# A nanobody against a TY-Chap C-terminal domain-containing protein

The target was a TY-Chap C-terminal domain-containing protein from Actinomycetes.

Target sequence, possibly a single domain: MTLRRDQIEWACADSTALIELVGFGMDEVVELRELAEHEWDRGNAEIAQHLEQEASAWGHTVRLLRAALAAAGIEEHTGRHRRAS

Starting nanobody, numbered sequentially along the chain: QVQLQESGGGSVQAGGSLKLSCAASGRTLSDYGVGWFRQAPGQDREFVATILSAGFTFYADSVKGRFTISRDNAKNTGYLQMNSLKPEDTAVYYCAAGERPSRRNPGVYDYWGQGTQVTVSS

This is the structural model for those sequences.
């Protein structure tokens, strides 16, 4: 479950939204792959495969969003969360 | 710091509606994603919905089509409209705020409310 077409089109019209969605999607990929590894370790191959498929779908969405950033000439900020102190 | 306070919980019959509010103070909520989680007795905390800073929304499958998350940055408040409520929705509902919201990992949210009880009678 990734983004609908209208959400992608919205993001492509707003560079701040693109940056936020790239970060969100990258986190989804990481978290889904971690869950899949857990399910593989438990012997739940079917569940693990579905999680990997969702992670791959997010990976494709992120690549689309990054291509939109590159076409707009926007440098991506993907790293640093600041915790409130 | 951000302080979050939920309100709007209560008791309702199945099929009813409630709207939860999550009022923030201390700092503007506009730079944070807002999440709603719920926890029933004897169960782990479960993701319900999140709204990103840019306004994108994501929902748990169990609530899609029935719940709507929104935010009003001018009032520094997030909302969860809950329609077509079922007894299975009975839980303490928590709002949370974080710069990097997640559908699965409550640990990424920096700020949490104290929770509001929602009880749905059959």

All structures and binding effects described here were predicted by computation, and none was measured in a laboratory.

## CDR2 and the target surface around Trp10 and Phe24

The starting design served as the reference, the best design so far. The first variant combined p.Gly55Val in CDR2 with p.Asp110Lys in CDR3. Gly55 only grazed the target's Trp10, and Asp110 had no lasting target contact. Predicted affinity after the two mutations was reduced. The variant could not be placed reliably on the target, and neither mutation could be blamed alone.

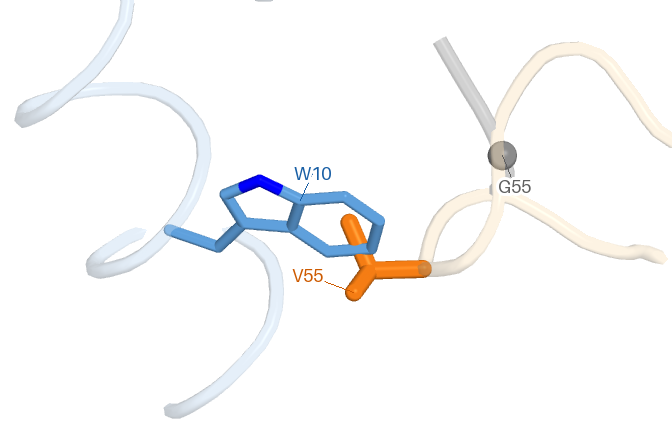
Close-up of p.Gly55Val near target Trp10, with the variant laid onto the reference pose (old side chain gray, new one orange, target residues blue). Each close-up shows one of several predicted models, with close polar atoms joined by dashes; the description keeps to bonds found in a majority of the models.

The mutation p.Phe58Met replaced a CDR2 ring that rested against the target's Leu3, Phe24 and Trp58. With it, the binder was expected to bind less tightly. No dependable pose emerged, but a flexible chain probably substituted poorly for a flat ring among these hydrophobic residues.

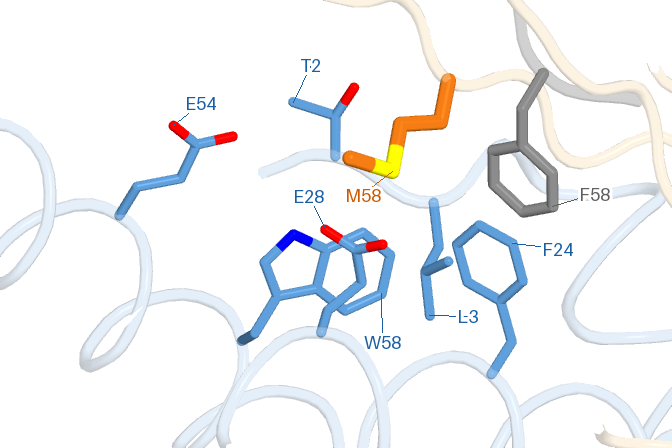
The p.Phe58Met site with target Leu3, Phe24, Trp58 and their neighbors.

In p.Phe58His, a different ring faced the same target residues. The computed call was much worse. The binding pose was again uncertain. Histidine is smaller and more polar than phenylalanine, which may have suited this oily patch badly.

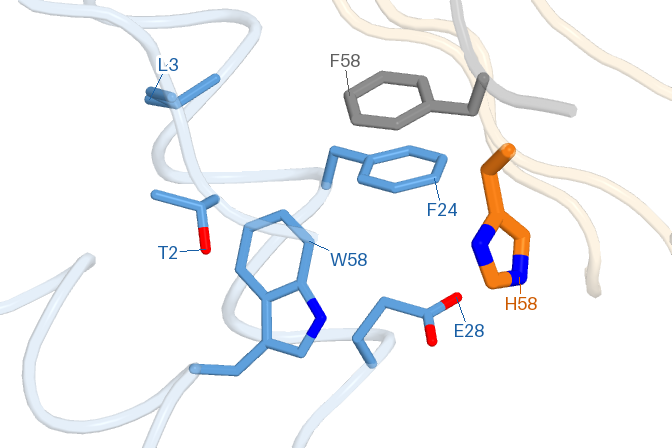
The p.Phe58His site, including target Leu3, Phe24 and Trp58.

The mutation p.Leu52Pro altered a CDR2 residue lying against the target's Glu20 and Phe24. In predicted binding, the advantage went to the reference. The variant had no trustworthy pose. Proline has less reach than leucine and restricts the backbone, so either packing or loop shape could have suffered.

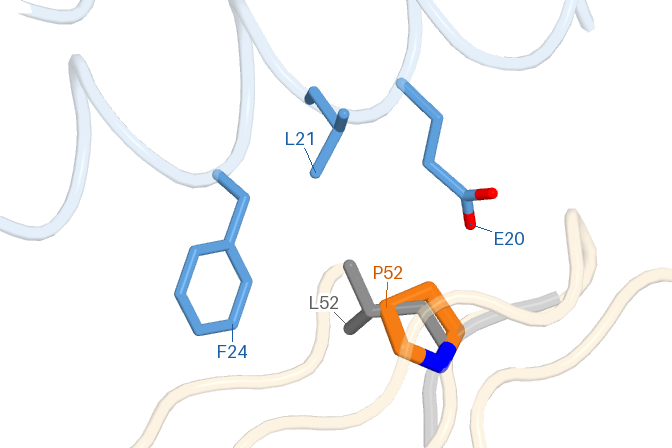
The p.Leu52Pro site beside target Glu20, Leu21 and Phe24.

Another variant paired p.Leu52Val, at that same position, with p.Arg104Lys in CDR3. Arg104 formed salt bridges with the target's Glu28 and Glu54 and touched its Leu32. In the model, the pair appeared to leave the binder worse at binding. Its position on the target was unresolved. Both substitutions kept the general chemistry while shortening the side chain, and their effects could not be separated.

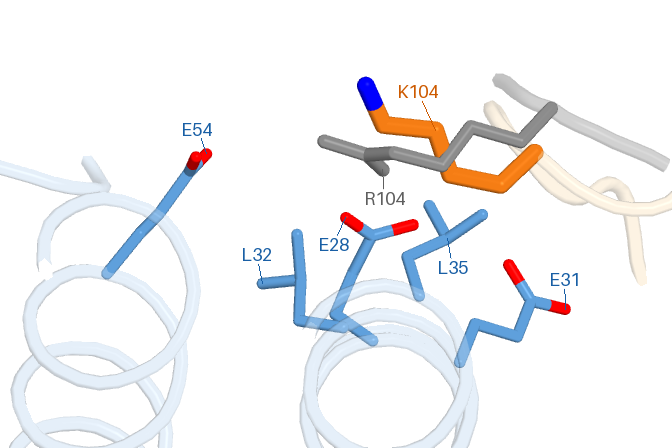
The p.Arg104Lys site with target Glu28, Glu31, Leu32, Leu35 and Glu54.

The mutation p.Phe56Met removed a CDR2 ring that contacted the target's Gln7, Trp10, Ala11, Ala17 and Leu21. Predicted affinity was improved, and this variant became the reference. Met56 kept the contacts with Gln7, Trp10 and Leu21. Nearby, the binder's Thr57 gained a backbone hydrogen bond to target Gln7, and its Phe58 exchanged contact with target Trp58 for Leu21. A slimmer, flexible side chain may have let the loop settle more comfortably, even though it touched less of the target itself.

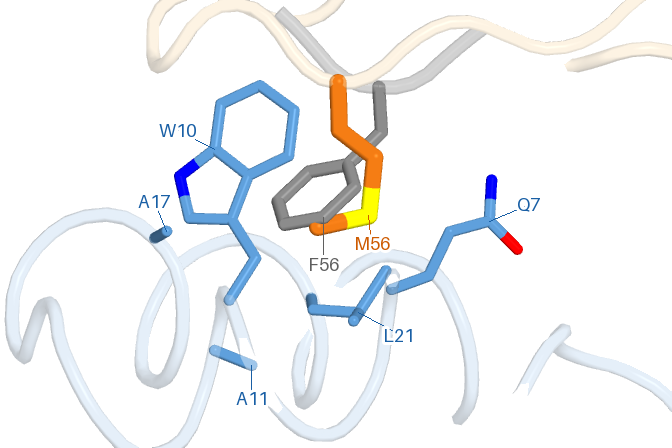
The p.Phe56Met site among target Gln7, Trp10, Ala11, Ala17 and Leu21.

## CDR3 and the target surface around Asp27 and Glu28

Next came p.Arg100Trp. In the reference, Arg100 formed a salt bridge with the target's Asp27, hydrogen-bonded to its Gly23 backbone and leaned on its Arg80. The variant was expected to bind less tightly. Trp100 merely brushed target Asp27 and Arg83, although the binder's Asn105 gained packing and a hydrogen bond with target Glu31. The bulky ring apparently offered little in exchange for the contacts that arginine had made.

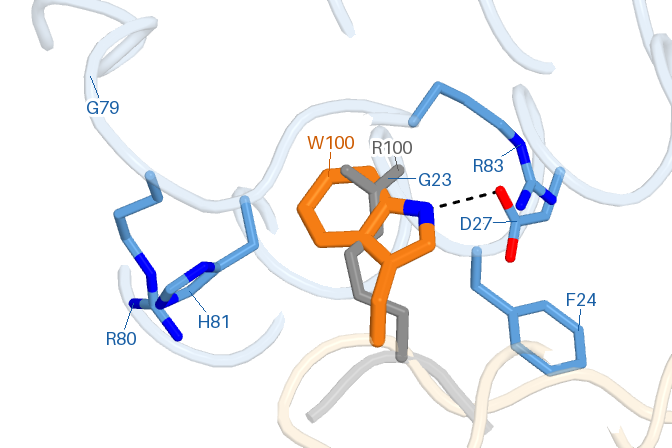
The p.Arg100Trp site, including target Gly23, Asp27, Arg80 and Arg83.

The mutation p.Arg104Leu removed the arginine that paired with target Glu28 and Glu54 and touched Leu32. The computed call was better, and the new reference carried both Met56 and Leu104. The leucine nestled against the target's Glu31, Leu32 and Leu35. The binder's Arg103 shifted its packing from target Phe24 to Glu28, while Asn105 came against Glu31. Arg103 could already serve the target's Glu28 and Glu54, so position 104 was probably better spent covering the neighboring leucines. Salt bridges near a protein surface often gain little, because charged groups must shed water to form them.

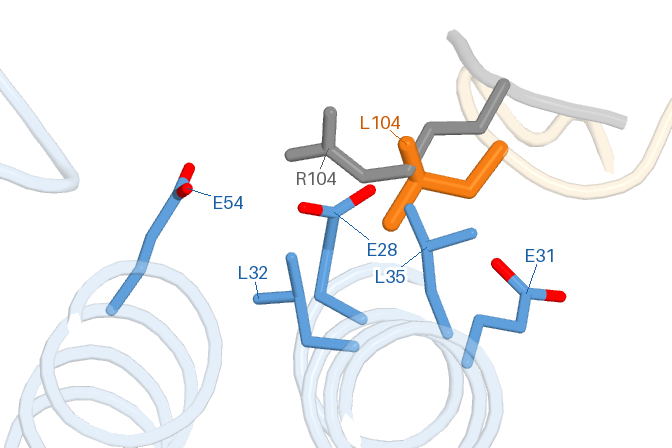
The p.Arg104Leu site with target Glu28, Glu31, Leu32, Leu35 and Glu54.

## The CDR2 face and neighboring CDR1

The mutation p.Phe58Leu changed a ring that now contacted the target's Leu3, Leu21 and Phe24. Predicted binding favored the reference by a wide margin. Leu58 retained only Phe24. Hydrophobic character alone was evidently insufficient, and the ring's length and flat face probably mattered too.

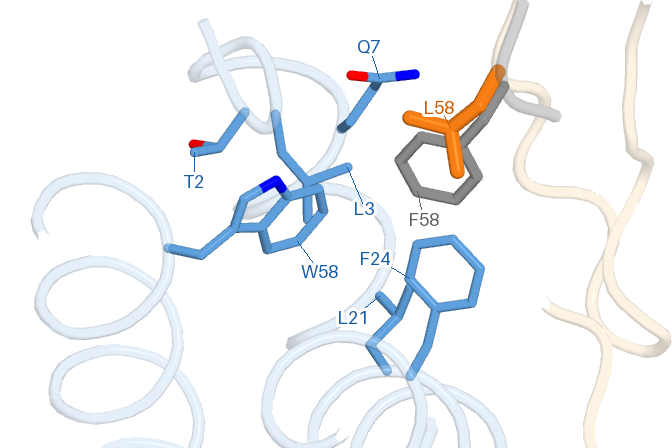
The p.Phe58Leu site, including target Leu3, Leu21, Phe24 and Trp58.

In CDR1, p.Tyr32Leu replaced a residue with no persistent target contact. In the model, it appeared to leave the binder about as good at binding as before. The leucine did not engage the target either, which likely explained the indifference. The reference kept Tyr32.

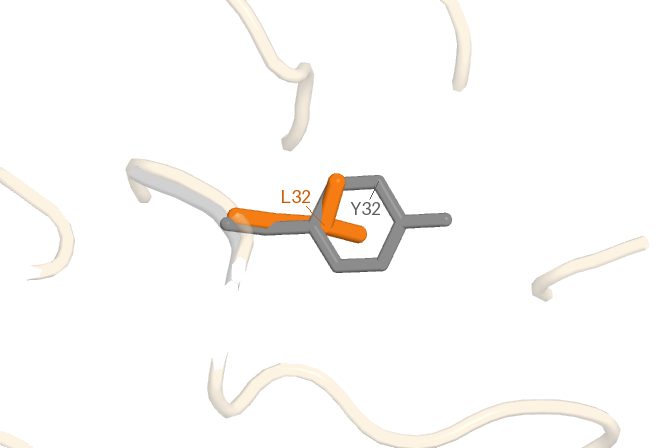
The p.Tyr32Leu site, with no target residue close enough to be drawn.

The mutation p.Ala54Ile enlarged a CDR2 residue that touched target Ala17 and hydrogen-bonded through its backbone to Glu20. Predicted affinity was greatly reduced. Ile54 lay against both target residues, but the hydrogen bond was gone. The branched side chain may have held the loop too far from the helix for that bond to form.

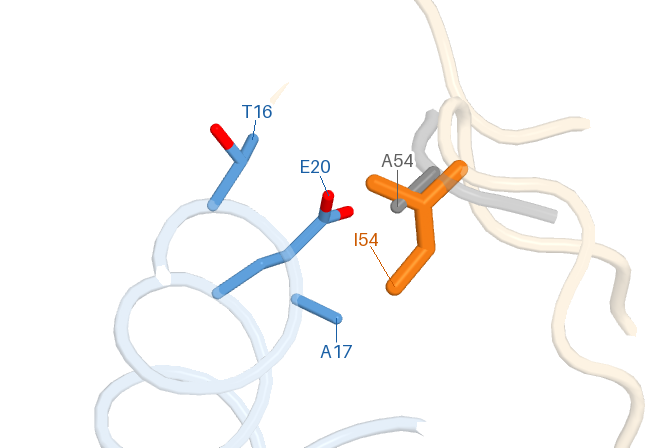
The p.Ala54Ile site beside target Thr16, Ala17 and Glu20.

With p.Phe58Trp, which enlarged the ring facing target Leu3, Leu21 and Phe24, the binder was expected to bind less tightly. The tryptophan kept Leu21 and Phe24 but lost Leu3, while the binder's Met56 picked up target Ala11. Aromatic character probably preserved part of the fit, but the wider ring seemed unable to sit as phenylalanine did.

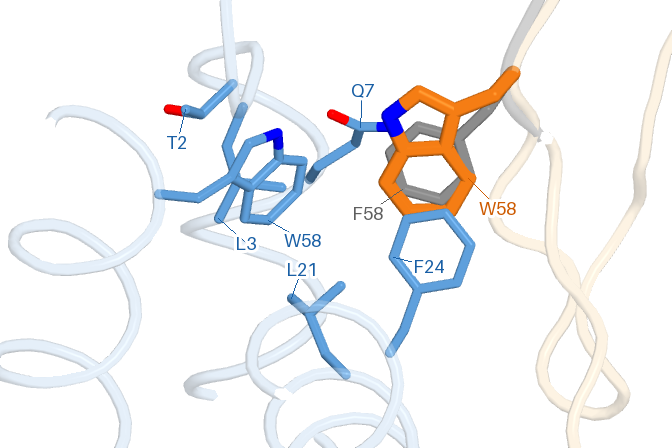
The p.Phe58Trp site, including target Leu3, Leu21, Phe24 and Trp58.

One variant joined p.Phe58Ile, at the same hydrophobic patch, with p.Arg100His, which replaced the CDR3 salt-bridge partner of target Asp27. The computed call was much worse. Ile58 touched only target Phe24, and His100 made no stable contact. The binder's Leu52 lost target Phe24, its Ser102 switched hydrogen bonds from Glu31 to Asp27, and its Ala54 and Arg103 reached Thr16 and Met1, respectively. Either mutation could have contributed, though the shrunken contact at position 58 recalled p.Phe58Leu.

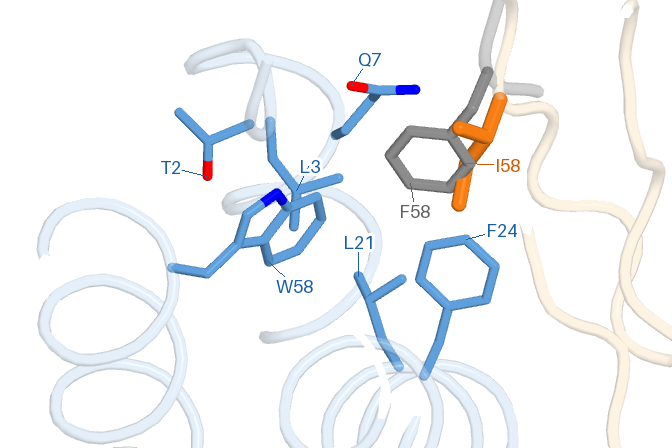
The p.Phe58Ile site, including target Leu3, Leu21, Phe24 and Trp58.

The mutation p.Phe58Met was then made in the current reference, again replacing the ring against target Leu3, Leu21 and Phe24. In predicted binding, the reference held a large advantage. Met58 contacted the target's Met1, Phe24 and Trp58, leaving Leu3 and Leu21 behind. The swap that had helped at position 56 thus hurt at position 58 in both backgrounds, suggesting that this site depended on a rigid ring.

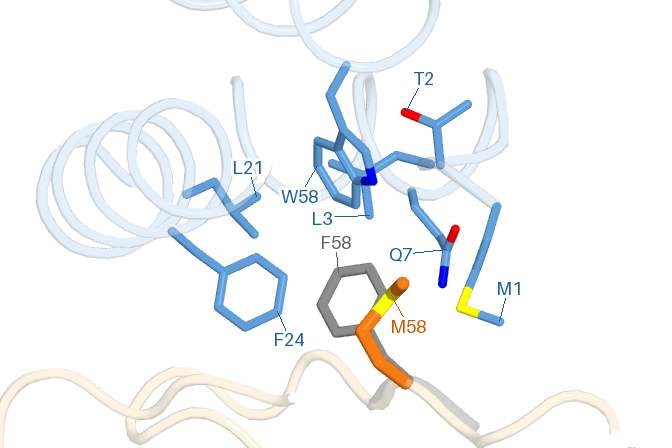
The p.Phe58Met site, including target Met1, Leu3, Leu21, Phe24 and Trp58.

The mutation p.Gly55Leu added a side chain where the binder only skimmed target Trp10. In the model, it appeared to leave the binder far worse at binding. Leu55 did make firm contact with Trp10, so the contacts did not explain the result. Glycine permits backbone angles that strain other residues, and the CDR2 turn may have needed that freedom, which would also fit the earlier Val55 variant.

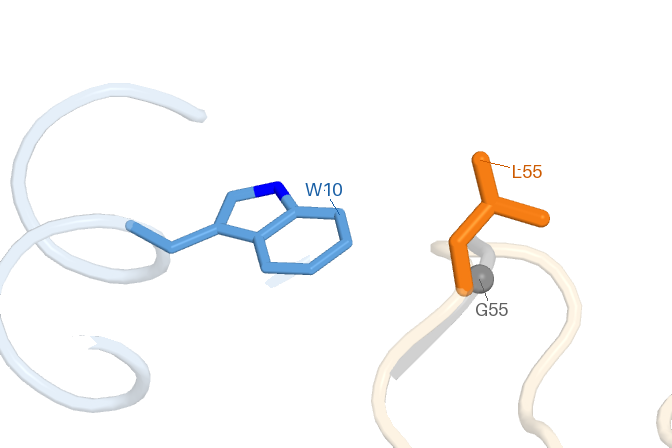
The p.Gly55Leu site next to target Trp10.

The mutations p.Leu52Lys and p.Phe58Ser together changed residues that shared target Phe24, with Leu52 also touching Glu20, and Phe58 touching Leu3 and Leu21. Predicted affinity was greatly reduced. No credible pose was found. A charged residue and a small polar one presumably left the hydrophobic patch poorly covered, though their separate costs were unknown.

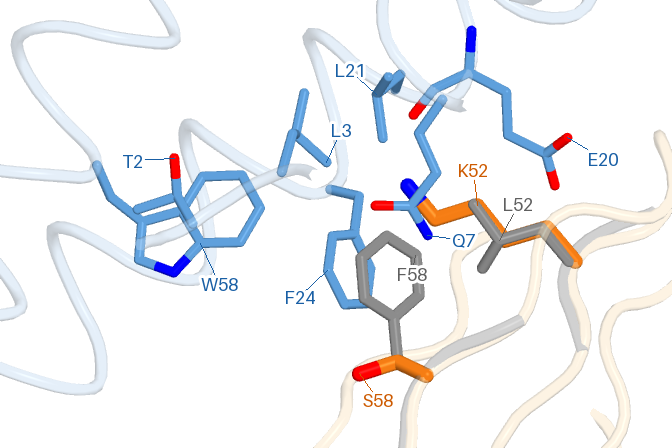
The p.Leu52Lys and p.Phe58Ser variant laid onto the reference pose, with target residues including Leu3, Glu20, Leu21 and Phe24.

## CDR2 and CDR3 along the interface edges

A further variant combined p.Thr57Ser with p.Gly107Arg. Thr57 hydrogen-bonded through its backbone to target Gln7, whereas Gly107 had no regular target contact. The binder was expected to bind about as tightly, and the reference stood. Ser57 kept the bond and Arg107 found no partner, so neither side chain seemed important to the interface.

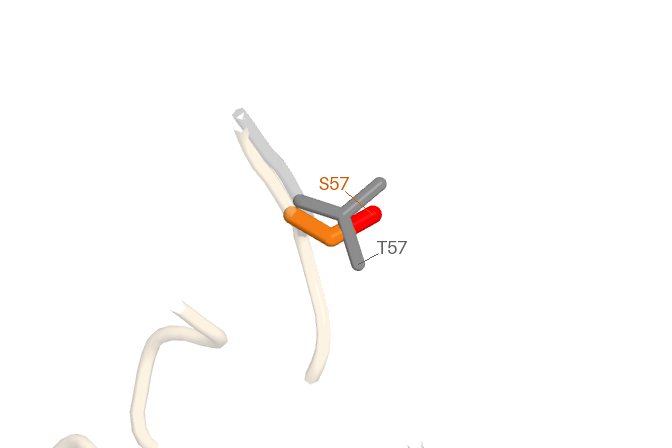
The p.Thr57Ser site, with no target residue near enough to be drawn.

The mutation p.Arg100Tyr put an aromatic ring in place of the arginine paired with target Asp27. The computed call was much worse. Tyr100 lay against the target's Arg80 and His81 and hydrogen-bonded to their backbone, while the binder's Ser102 bonded to Asp27. These new contacts lay in the target's C-terminal stretch, which may be too mobile to provide a useful grip.

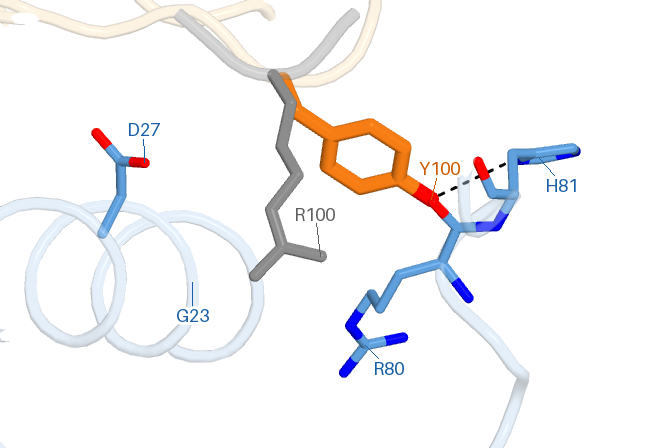
The p.Arg100Tyr site with target Gly23, Asp27, Arg80 and His81.

The mutations p.Ser53Ile and p.Arg100Gln were made together. Ser53 hydrogen-bonded to target Glu20 through both backbone and side chain, and Arg100 formed the salt bridge to Asp27. In predicted binding, the advantage went to the variant, which became the reference. Ile53 kept the backbone bond and rested against Glu20, while Gln100 settled against target Gly23. The binder's Thr50 gained contact with target Phe24, its Ser102 moved its hydrogen bond from Glu31 to Asp27, and its Asn105 bonded to Glu31. Closer packing along the helix may have outweighed the lost polar contacts, but neither mutation could be credited alone. The Asp27 salt bridge was dispensable in this combination, so the earlier losses at position 100 may have owed something to the rings introduced there.

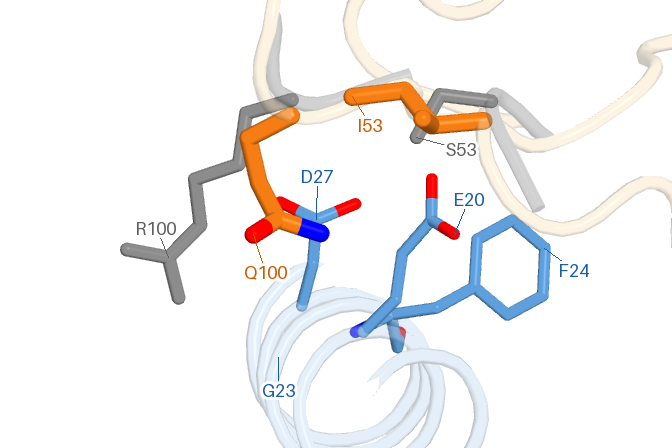
The p.Arg100Gln and p.Ser53Ile sites with target Glu20, Gly23, Phe24 and Asp27.

## The interface as a whole

The best design carried p.Ser53Ile, p.Phe56Met, p.Arg100Gln and p.Arg104Leu. It was predicted to bind far better than the starting nanobody, and its interface was modelled with confidence.

Final sequence: QVQLQESGGGSVQAGGSLKLSCAASGRTLSDYGVGWFRQAPGQDREFVATILIAGMTFYADSVKGRFTISRDNAKNTGYLQMNSLKPEDTAVYYCAAGEQPSRLNPGVYDYWGQGTQVTVSS

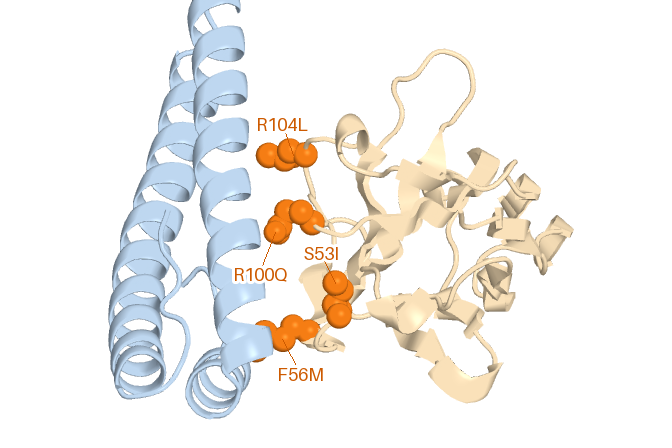
The whole final complex, with the target pale blue, the binder pale orange and side chains that differ from the start shown as orange spheres.

In CDR2, the predictions favored hydrophobic side chains of particular shapes. Phenylalanine at position 58, finally touching target Leu3, Leu21, Phe24 and Trp58, outperformed every replacement tried. Leu52 covered target Glu20 and Phe24, and flexible Met56 suited Gln7, Trp10 and Leu21. Backbone hydrogen bonds ran from positions 53 and 54 to target Glu20, and from 57 to Gln7. Small residues were preferred at 54 and 55.

In CDR3, the predictions favored a mixture of chemistries. Arg103 remained paired with target Glu28 and Glu54, while Ser102 and Asn105 hydrogen-bonded to Asp27 and Glu31, though none of these binder positions was mutated. Position 104 did better with leucine against target Leu32 than with arginine, and Gln100 was favored in combination with Ile53.

The predictions argued against replacing Phe58, shortening or charging Leu52, adding bulk at 54 or 55, and placing rings at 100. Changes at binder positions 32, 57 and 107, whose side chains made no steady target contact, offered no expected gain.